# Designing a minibinder against an inhibitor of host transcription

The surface our binder covers on this inhibitor of host transcription has two parts. One is the side of a helix, where hydrophobic residues lie among charged ones. The other is a neighboring strand with exposed backbone. An 87-residue minibinder lays its second and third helices across them.

Target: MSHSLLDFCKAYGWNISEVTMKLDGMFIHKPTGTELGSIYDLKIDVETRLKKFERQAKKDLREAELNDLVPAAIEILTVELPDAEVFKNKTMPNVKMNSIHFYIVLGKTLDSDVIVRFHHPDMTGDQVAKYTGMKVKYEVGRENNCIISGLSIEKAASVIEQVATMTGE

Starting binder: MSRRRRILRRLRRRARRLRRAAGGLADFVFDVILELIEALEDADDDDYDYDDDDDDSDDIDQFIILLQNMLDSLEEQLREARRRRRR

Folding the sequences together gives this model.
């Protein structure tokens, strides 16, 4: 039996705003009187969904933090990209160069697991791939991002410099 | 600070106020509500969550709406209980 109040509401076309809770923690769909489980069922649902969100991000961040890679990456990027602003965003290195914002995701090592993500205002992913000689994923979503993976940190710096100088000189 | 975090902080303050006003009534429900608010605050990451058009992000917003409704319902029920005692 499903304990997900949200999935139940989606399946029946009910608005979550029509759900109320009794003092004993039981949820009710007001218009129909249908019981939708308890506050404990909701707690399990929330915890399950949040663990799914956190698992991937935590794994990537924890591996980088466990190896102490972020300070080393920032030091290397600063040396290799003297004309760029290199800083730590919340948990990972970022680079701003020539009005392009590059997000770096570190994996287990600086030798081969570095990912660079960015939105280029003027170039497609195919053009970036041709220019850099790298395989580029062109991610479509809320922000259209180019993703280049499998890099050393030094190669990431080289790719950033190449991309930043393509058209925004 | 994100919009979600600002909303969640207001909900936490409201939950604590209502819990005090309830005087021990439904304490376990308020405990769970406060735990959920904290978990949702900890999960929010404005800088790293932008890359997904994930339905799970919409689910978080739905949980926040539900939290608002839970507190509205508790407040209404507490007012009704107080009216009955004053008769």
């Amino acid at each position: 039996m499903s304990h997900s109040l949200l999935d139940f509401c989606k399946a029946y076309g009910w608005n979550i705003s029509e759900v109320t809770m009794k003092l004993d923690g039981m949820f009710i769909h007001k218009p129909t009187g249908t019981e939708l489980g308890s506050i404990y069922d909701l707690k399990i649902d929330v915890e399950t969904r949040l663990k799914k969100f956190e698992r991937q991000a935590k794994k990537d961040l924890r591996e980088a933090e466990l190896n102490d890679l972020v300070p080393a990456a920032i030091e290397i990027l600063t040396v290799e990209l003297p004309d760029a602003e290199v800083f730590k965003n919340k948990t990972m290195p970022n680079v701003k160069m020539n009005s392009i914002h590059f997000y770096i995701v570190l994996g287990k090592t600086l030798d081969s697991d570095v990912i660079v993500r960015f939105h280029h205002p003027d170039m497609t992913g195919d053009q970036v791939a041709k220019y850099t000689g790298m395989k580029v994923k062109y991610e479509v979503g809320r922000e259209n991002n180019c993703i280049i993976s499998g890099l050393s940190i030094e190669k990431a710096a080289s790719v950033i410099e190449q991309v930043a100088t393509m058209t925004g000189e | 600070m994100s919009r979600r975090r600002r909303i969640l902080r207001r909900l936490r303050r409201r939950a604590r106020r209502l819990r005090r006003a309830a005087g021990g009534l439904a304490d376990f429900v308020f405990d769970v509500i406060l735990e959920l608010i904290e978990a949702l605050e900890d999960a929010d990451d404005d800088d790293y969550d932008y890359d997904d058009d994930d339905d799970d992000s919409d689910d978080i917003d739905q949980f926040i709406i539900l939290l608002q409704n839970m507190l509205d319902s508790l407040e209404e029920q507490l007012r009704e209980a107080r009216r009955r005692r004053r008769r």

All structures and binding effects here are computed estimates that experiments would have to confirm. Each trial makes substitutions in the binder and is compared with the reference, the best design so far.

1. V29Y and F63M alter both helices. V29, on helix 2, touches target M21 and I39, while F63, on helix 3, sits against target L6, L42, V46 and R49. The pair is predicted to compromise binding severely and is dropped. The variant has no reliable placement on the target. Tyrosine may crowd a valine-sized site, or methionine may fill the ring's space poorly.

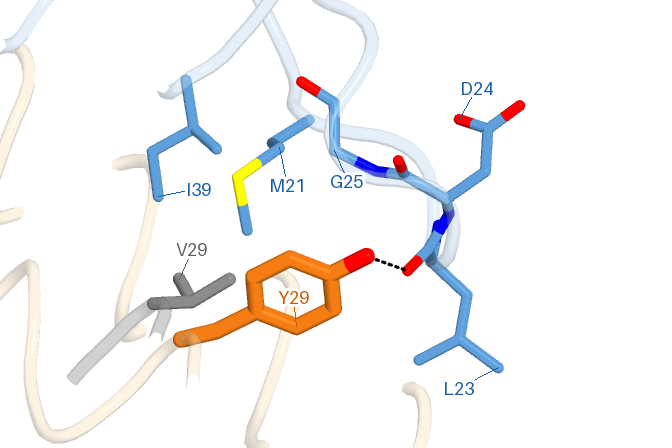
V29Y near target M21, L23 and I39, with the old side chain gray, the new one orange and target residues blue. Dashes in these pictures mark polar contacts in a single prediction; some don't hold up in repeat predictions, and the text doesn't count them.

2. V32I and A43F enlarge side chains on helix 2. V32 touches target I39, Y40 and K43, and A43 just grazes target L50. The predicted consequence for complex formation is a gain, making this the reference. I32 keeps valine's partners, and F43 covers target L50 and F53. Either could help by burying more hydrophobic surface.

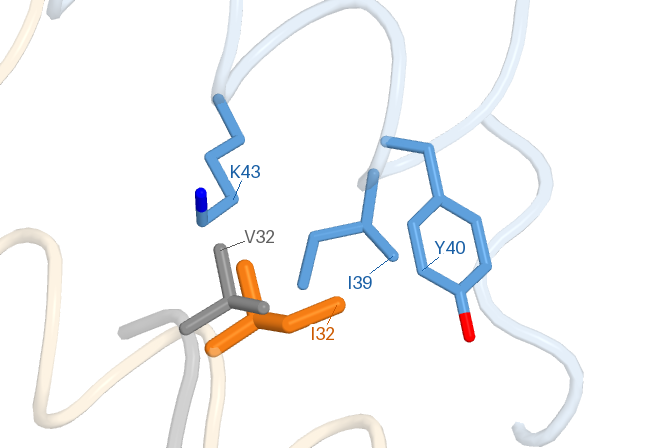
V32I beside target I39, Y40 and K43.

3. I32A shortens the side chain lying on target I39, Y40 and K43, and R79E reverses a helix 3 charge with no lasting target contact. These substitutions are predicted to cut affinity sharply, so the reference stays. A32 reaches only target I39, and E79 remains unengaged. Lost packing at 32 is the likelier cause, though it is not tested alone.

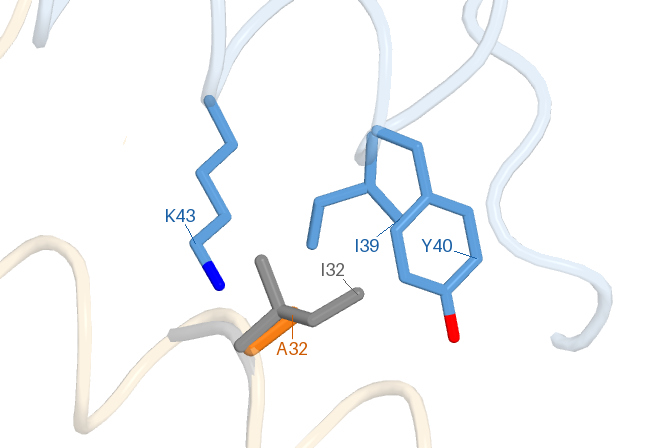
I32A beside target I39, Y40 and K43.

4. L36Y replaces a helix 2 leucine nestled against target L42, K43 and V46. With this substitution, recognition of the target is expected to deteriorate badly, and leucine stays. No dependable complex emerges. A long, rigid ring with a polar tip probably cannot fit this central spot.

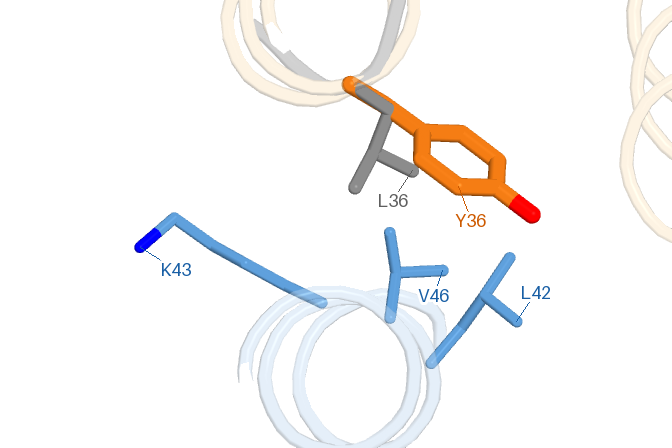
L36Y near target L42, K43 and V46, with the variant overlaid on the reference pose.

5. F43L trims the residue covering target L50 and F53. D59W replaces a helix 3 aspartate that touches target L6 and forms salt bridges with target K10 and R49. In the model, the pair appears to boost binding and becomes the reference. L43 keeps the same partners, while W59 spreads over target L6, V46, R49 and L50. Its broad ring plausibly repays the lost salt bridges.

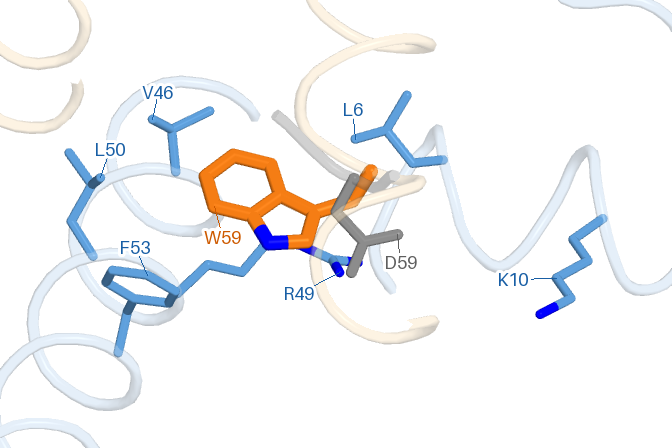
D59W among target L6, K10, V46, R49 and L50.

6. A26G, V29I, I33L and L43A run from a loop along helix 2. A26 grazes target L23, V29 touches target M21 and I39, I33 brushes that same pair, and L43 covers target L50 and F53. The computed effect on complex formation is a loss, and none is kept. I29 adds target L23, but G26 and L33 disengage and A43 hardly reaches its partners. Thinner hydrophobic coverage may be responsible.

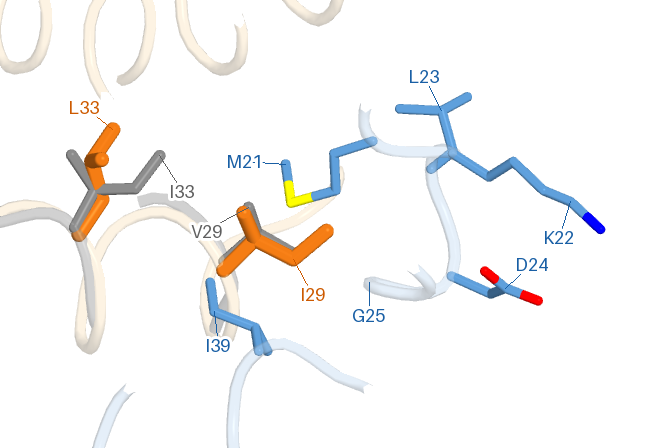
V29I and I33L near target M21, L23 and I39, with the old binder overlaid on the new pose.

7. F28L, L40M, Y48F and M70W come together. F28 lightly touches target I39 and Y40, L40 grazes target L50, and loop residue Y48 skims target F53 and A57. M70, on helix 3, reaches target M21, F27, I39 and L42. The set is predicted to compromise affinity heavily and is discarded. The binder shifts, and although M40 engages target L50, F48 disengages and W70 retains only target M21. Tryptophan may be too bulky to let helix 3 settle.

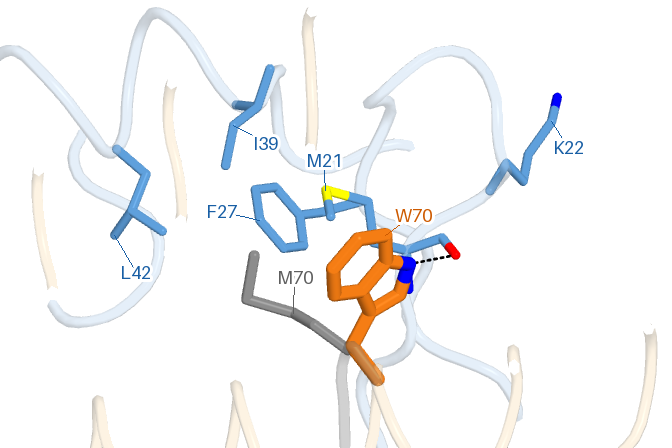
M70W near target M21, F27, I39 and L42.

8. L36I reshapes the residue now touching target K43 and V46, and Q62D puts a charge where helix 3 brushes target L6 and I16. Should both be made, recognition is expected to deteriorate, so the reference holds. I36 switches to target L42, D62 meets target L6, and binder W59 loses target L6 and V46. A carboxylate beside leucine could be costly, but the substitutions are not separated.

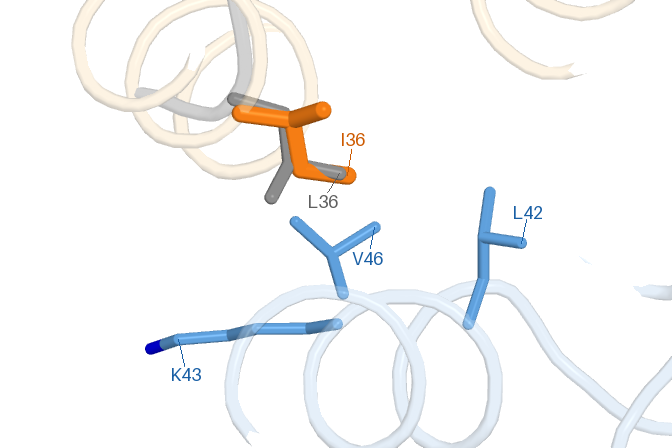
L36I beside target L42, K43 and V46.

9. L36I returns with A39R, D56I and M70A. L36 touches target K43 and V46, A39 grazes target L50, D56 on helix 3 has no stable partner, and M70 reaches target M21, F27, I39 and L42. The modelled combination appears to boost binding and becomes the reference. I36 now contacts target I39, L42, K43 and V46, R39 forms a salt bridge with target E47, and I56 meets target F53. A70 keeps target M21 and F27. Shrinking 70 may make room for I36, which would explain its different fortunes in trial 8, though the new contacts at 39 and 56 could matter as much.

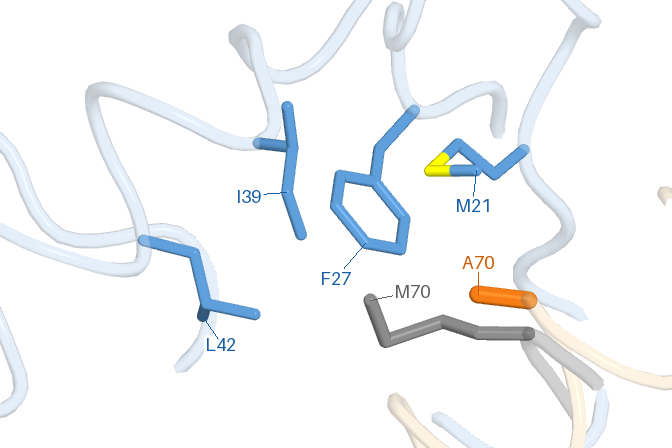
M70A near target M21, F27, I39 and L42.

10. L43F restores the ring at the position covering target L50 and F53. The predicted result for complex formation is a gain, and it is carried forward. F43 also reaches target E54, as does binder Y48, while binder I56 adds target R49 and L50. The larger side chain seems to suit this patch, suggesting that trial 5 owed its gain to D59W.

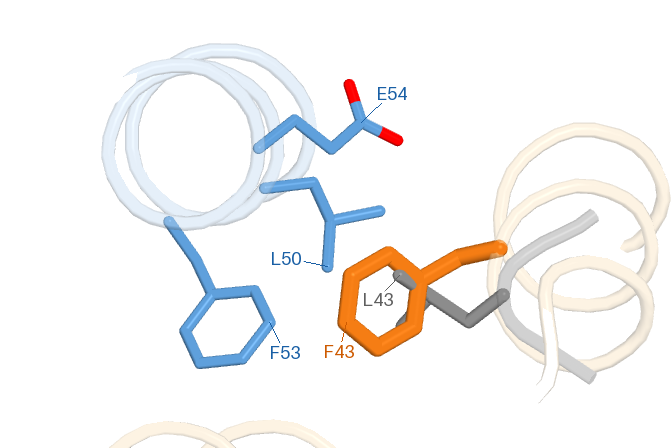
L43F beside target L50, F53 and E54.

11. E35D shortens the helix 2 residue that forms a salt bridge with target K43. Q77R replaces a helix 3 glutamine that touches target K22 and L23 and hydrogen-bonds to the backbone of target M21 and L23. The substitutions are predicted to leave affinity about the same, and the reference stays. D35 preserves the bridge, while R77 keeps only its packing with target L23. Those backbone bonds may add little, perhaps because water can replace them.

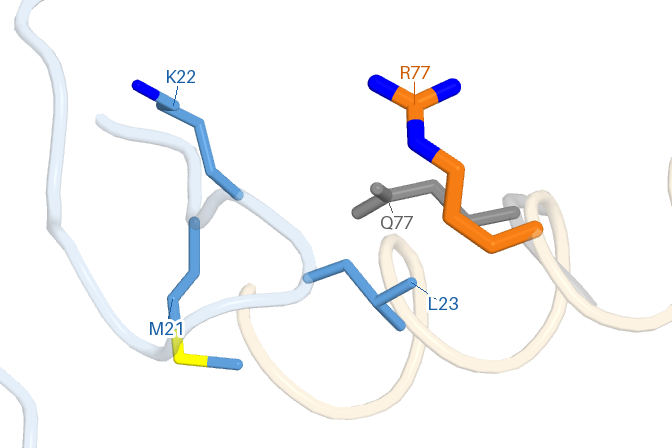
Q77R beside target M21, K22 and L23.

12. L74F enlarges a helix 3 residue touching target M21 and L23, and Q77E charges the glutamine bonded to their backbone. With both made, recognition is expected to continue largely unaltered, and neither is adopted. F74 and E77 each rest on target L23, and E77 keeps a hydrogen bond to its backbone. This end of the interface seems tolerant.

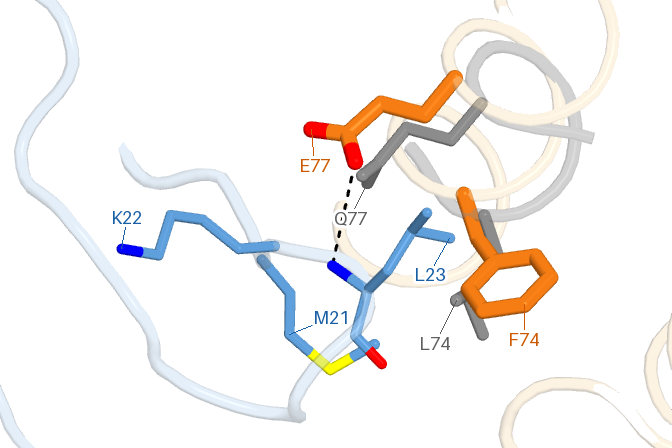
Q77E and L74F beside target M21, K22 and L23.

13. I32A, Y48S, F63K and L74F span the interface. I32 touches target I39, Y40 and K43, and Y48 lies on target F53, E54 and A57. F63 contacts target L6, L42, D45 and V46, and L74 meets target M21 and L23. In the prediction, the set appears to compromise binding, so it is dropped. A32 loses target K43, S48 disengages and F74 keeps leucine's partners. K63 forms a salt bridge with target D45 but gives up target L6 and V46. The bridge probably cannot offset so much lost packing.

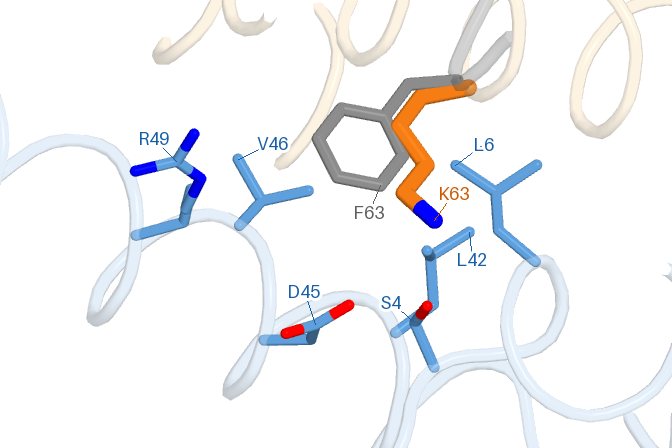
F63K among target L6, L42, D45 and V46.

14. I56N, L67P, N69R and A70V all fall on helix 3. I56 touches target R49, L50 and F53, and L67 grazes target L42. N69 hydrogen-bonds to the backbone of target I16 and V19, and A70 faces target M21 and F27. The computed consequence for complex formation is a large loss, leaving the reference in place. N56 only skims target F53, P67 makes no lasting contact, R69 keeps just the bond to target V19, and V70 retains alanine's partners. Proline, which breaks helical hydrogen bonding, is a strong suspect, though not the only one.

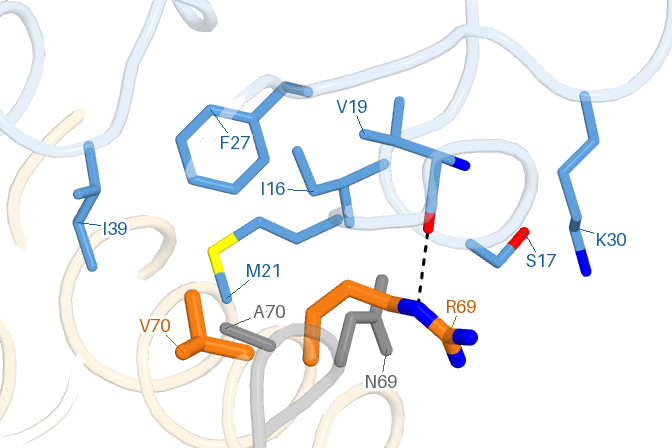
N69R and A70V near target I16, V19, M21 and F27.

15. I32V, W59F, F63Y and S73G are tried together. I32 touches target I39, Y40 and K43, W59 meets target L6, D7 and R49, and F63 contacts target L6, L42, D45 and V46. S73, on helix 3, hydrogen-bonds to target T20 and M21. The substitutions are predicted to leave affinity roughly unchanged and are not kept. V32 holds the same partners, F59 retains target L6 and R49, and G73 loses serine's bonds. Y63 preserves the ring's packing and adds hydrogen bonds to target D45 and R49. Small gains and losses may cancel.

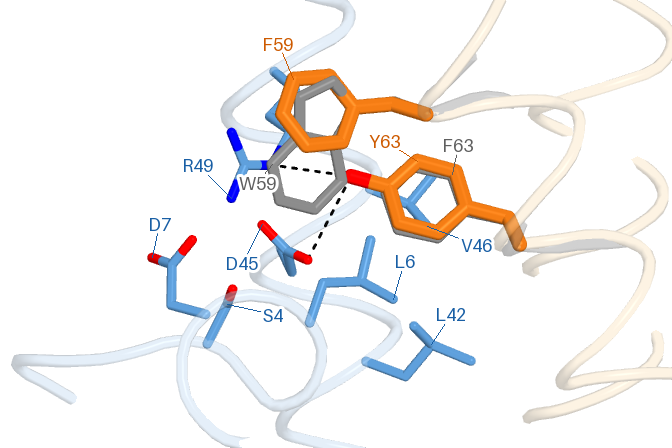
F63Y and W59F near target L6, L42, D45, V46 and R49.

The best design comes from trial 10 and is predicted to bind far better than the start. It carries V32I, L36I, A39R, A43F, D56I, D59W and M70A.

Final binder: MSRRRRILRRLRRRARRLRRAAGGLADFVFDIILEIIERLEDFDDDDYDYDDDDDISDWIDQFIILLQNALDSLEEQLREARRRRRR

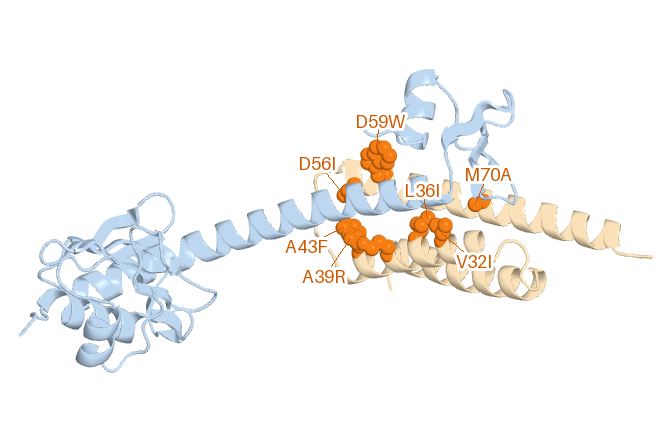
The final complex, with the target pale blue, the binder pale orange and side chains that differ from the start as orange spheres.

The predictions favor continuous hydrophobic cover along the target's helix, from I39 to F53, and over its nearby L6. On the binder, that means isoleucine or valine at 32, leucine or isoleucine at 36, phenylalanine at 43, and aromatic rings at 59 and 63. Isoleucine at 56 and alanine at 70 belong to the favored combination, though neither is tested alone. Around this core, an acid at 35 and arginine at 39 match target K43 and E47, while N69 bonds to the target's backbone. Positions 74 and 77 look more forgiving.

The clearest thing to avoid is tyrosine at 36. Evidence from combined substitutions also argues against alanine at 32 or 43, losing the ring at 63, tryptophan at 70, and proline within helix 3.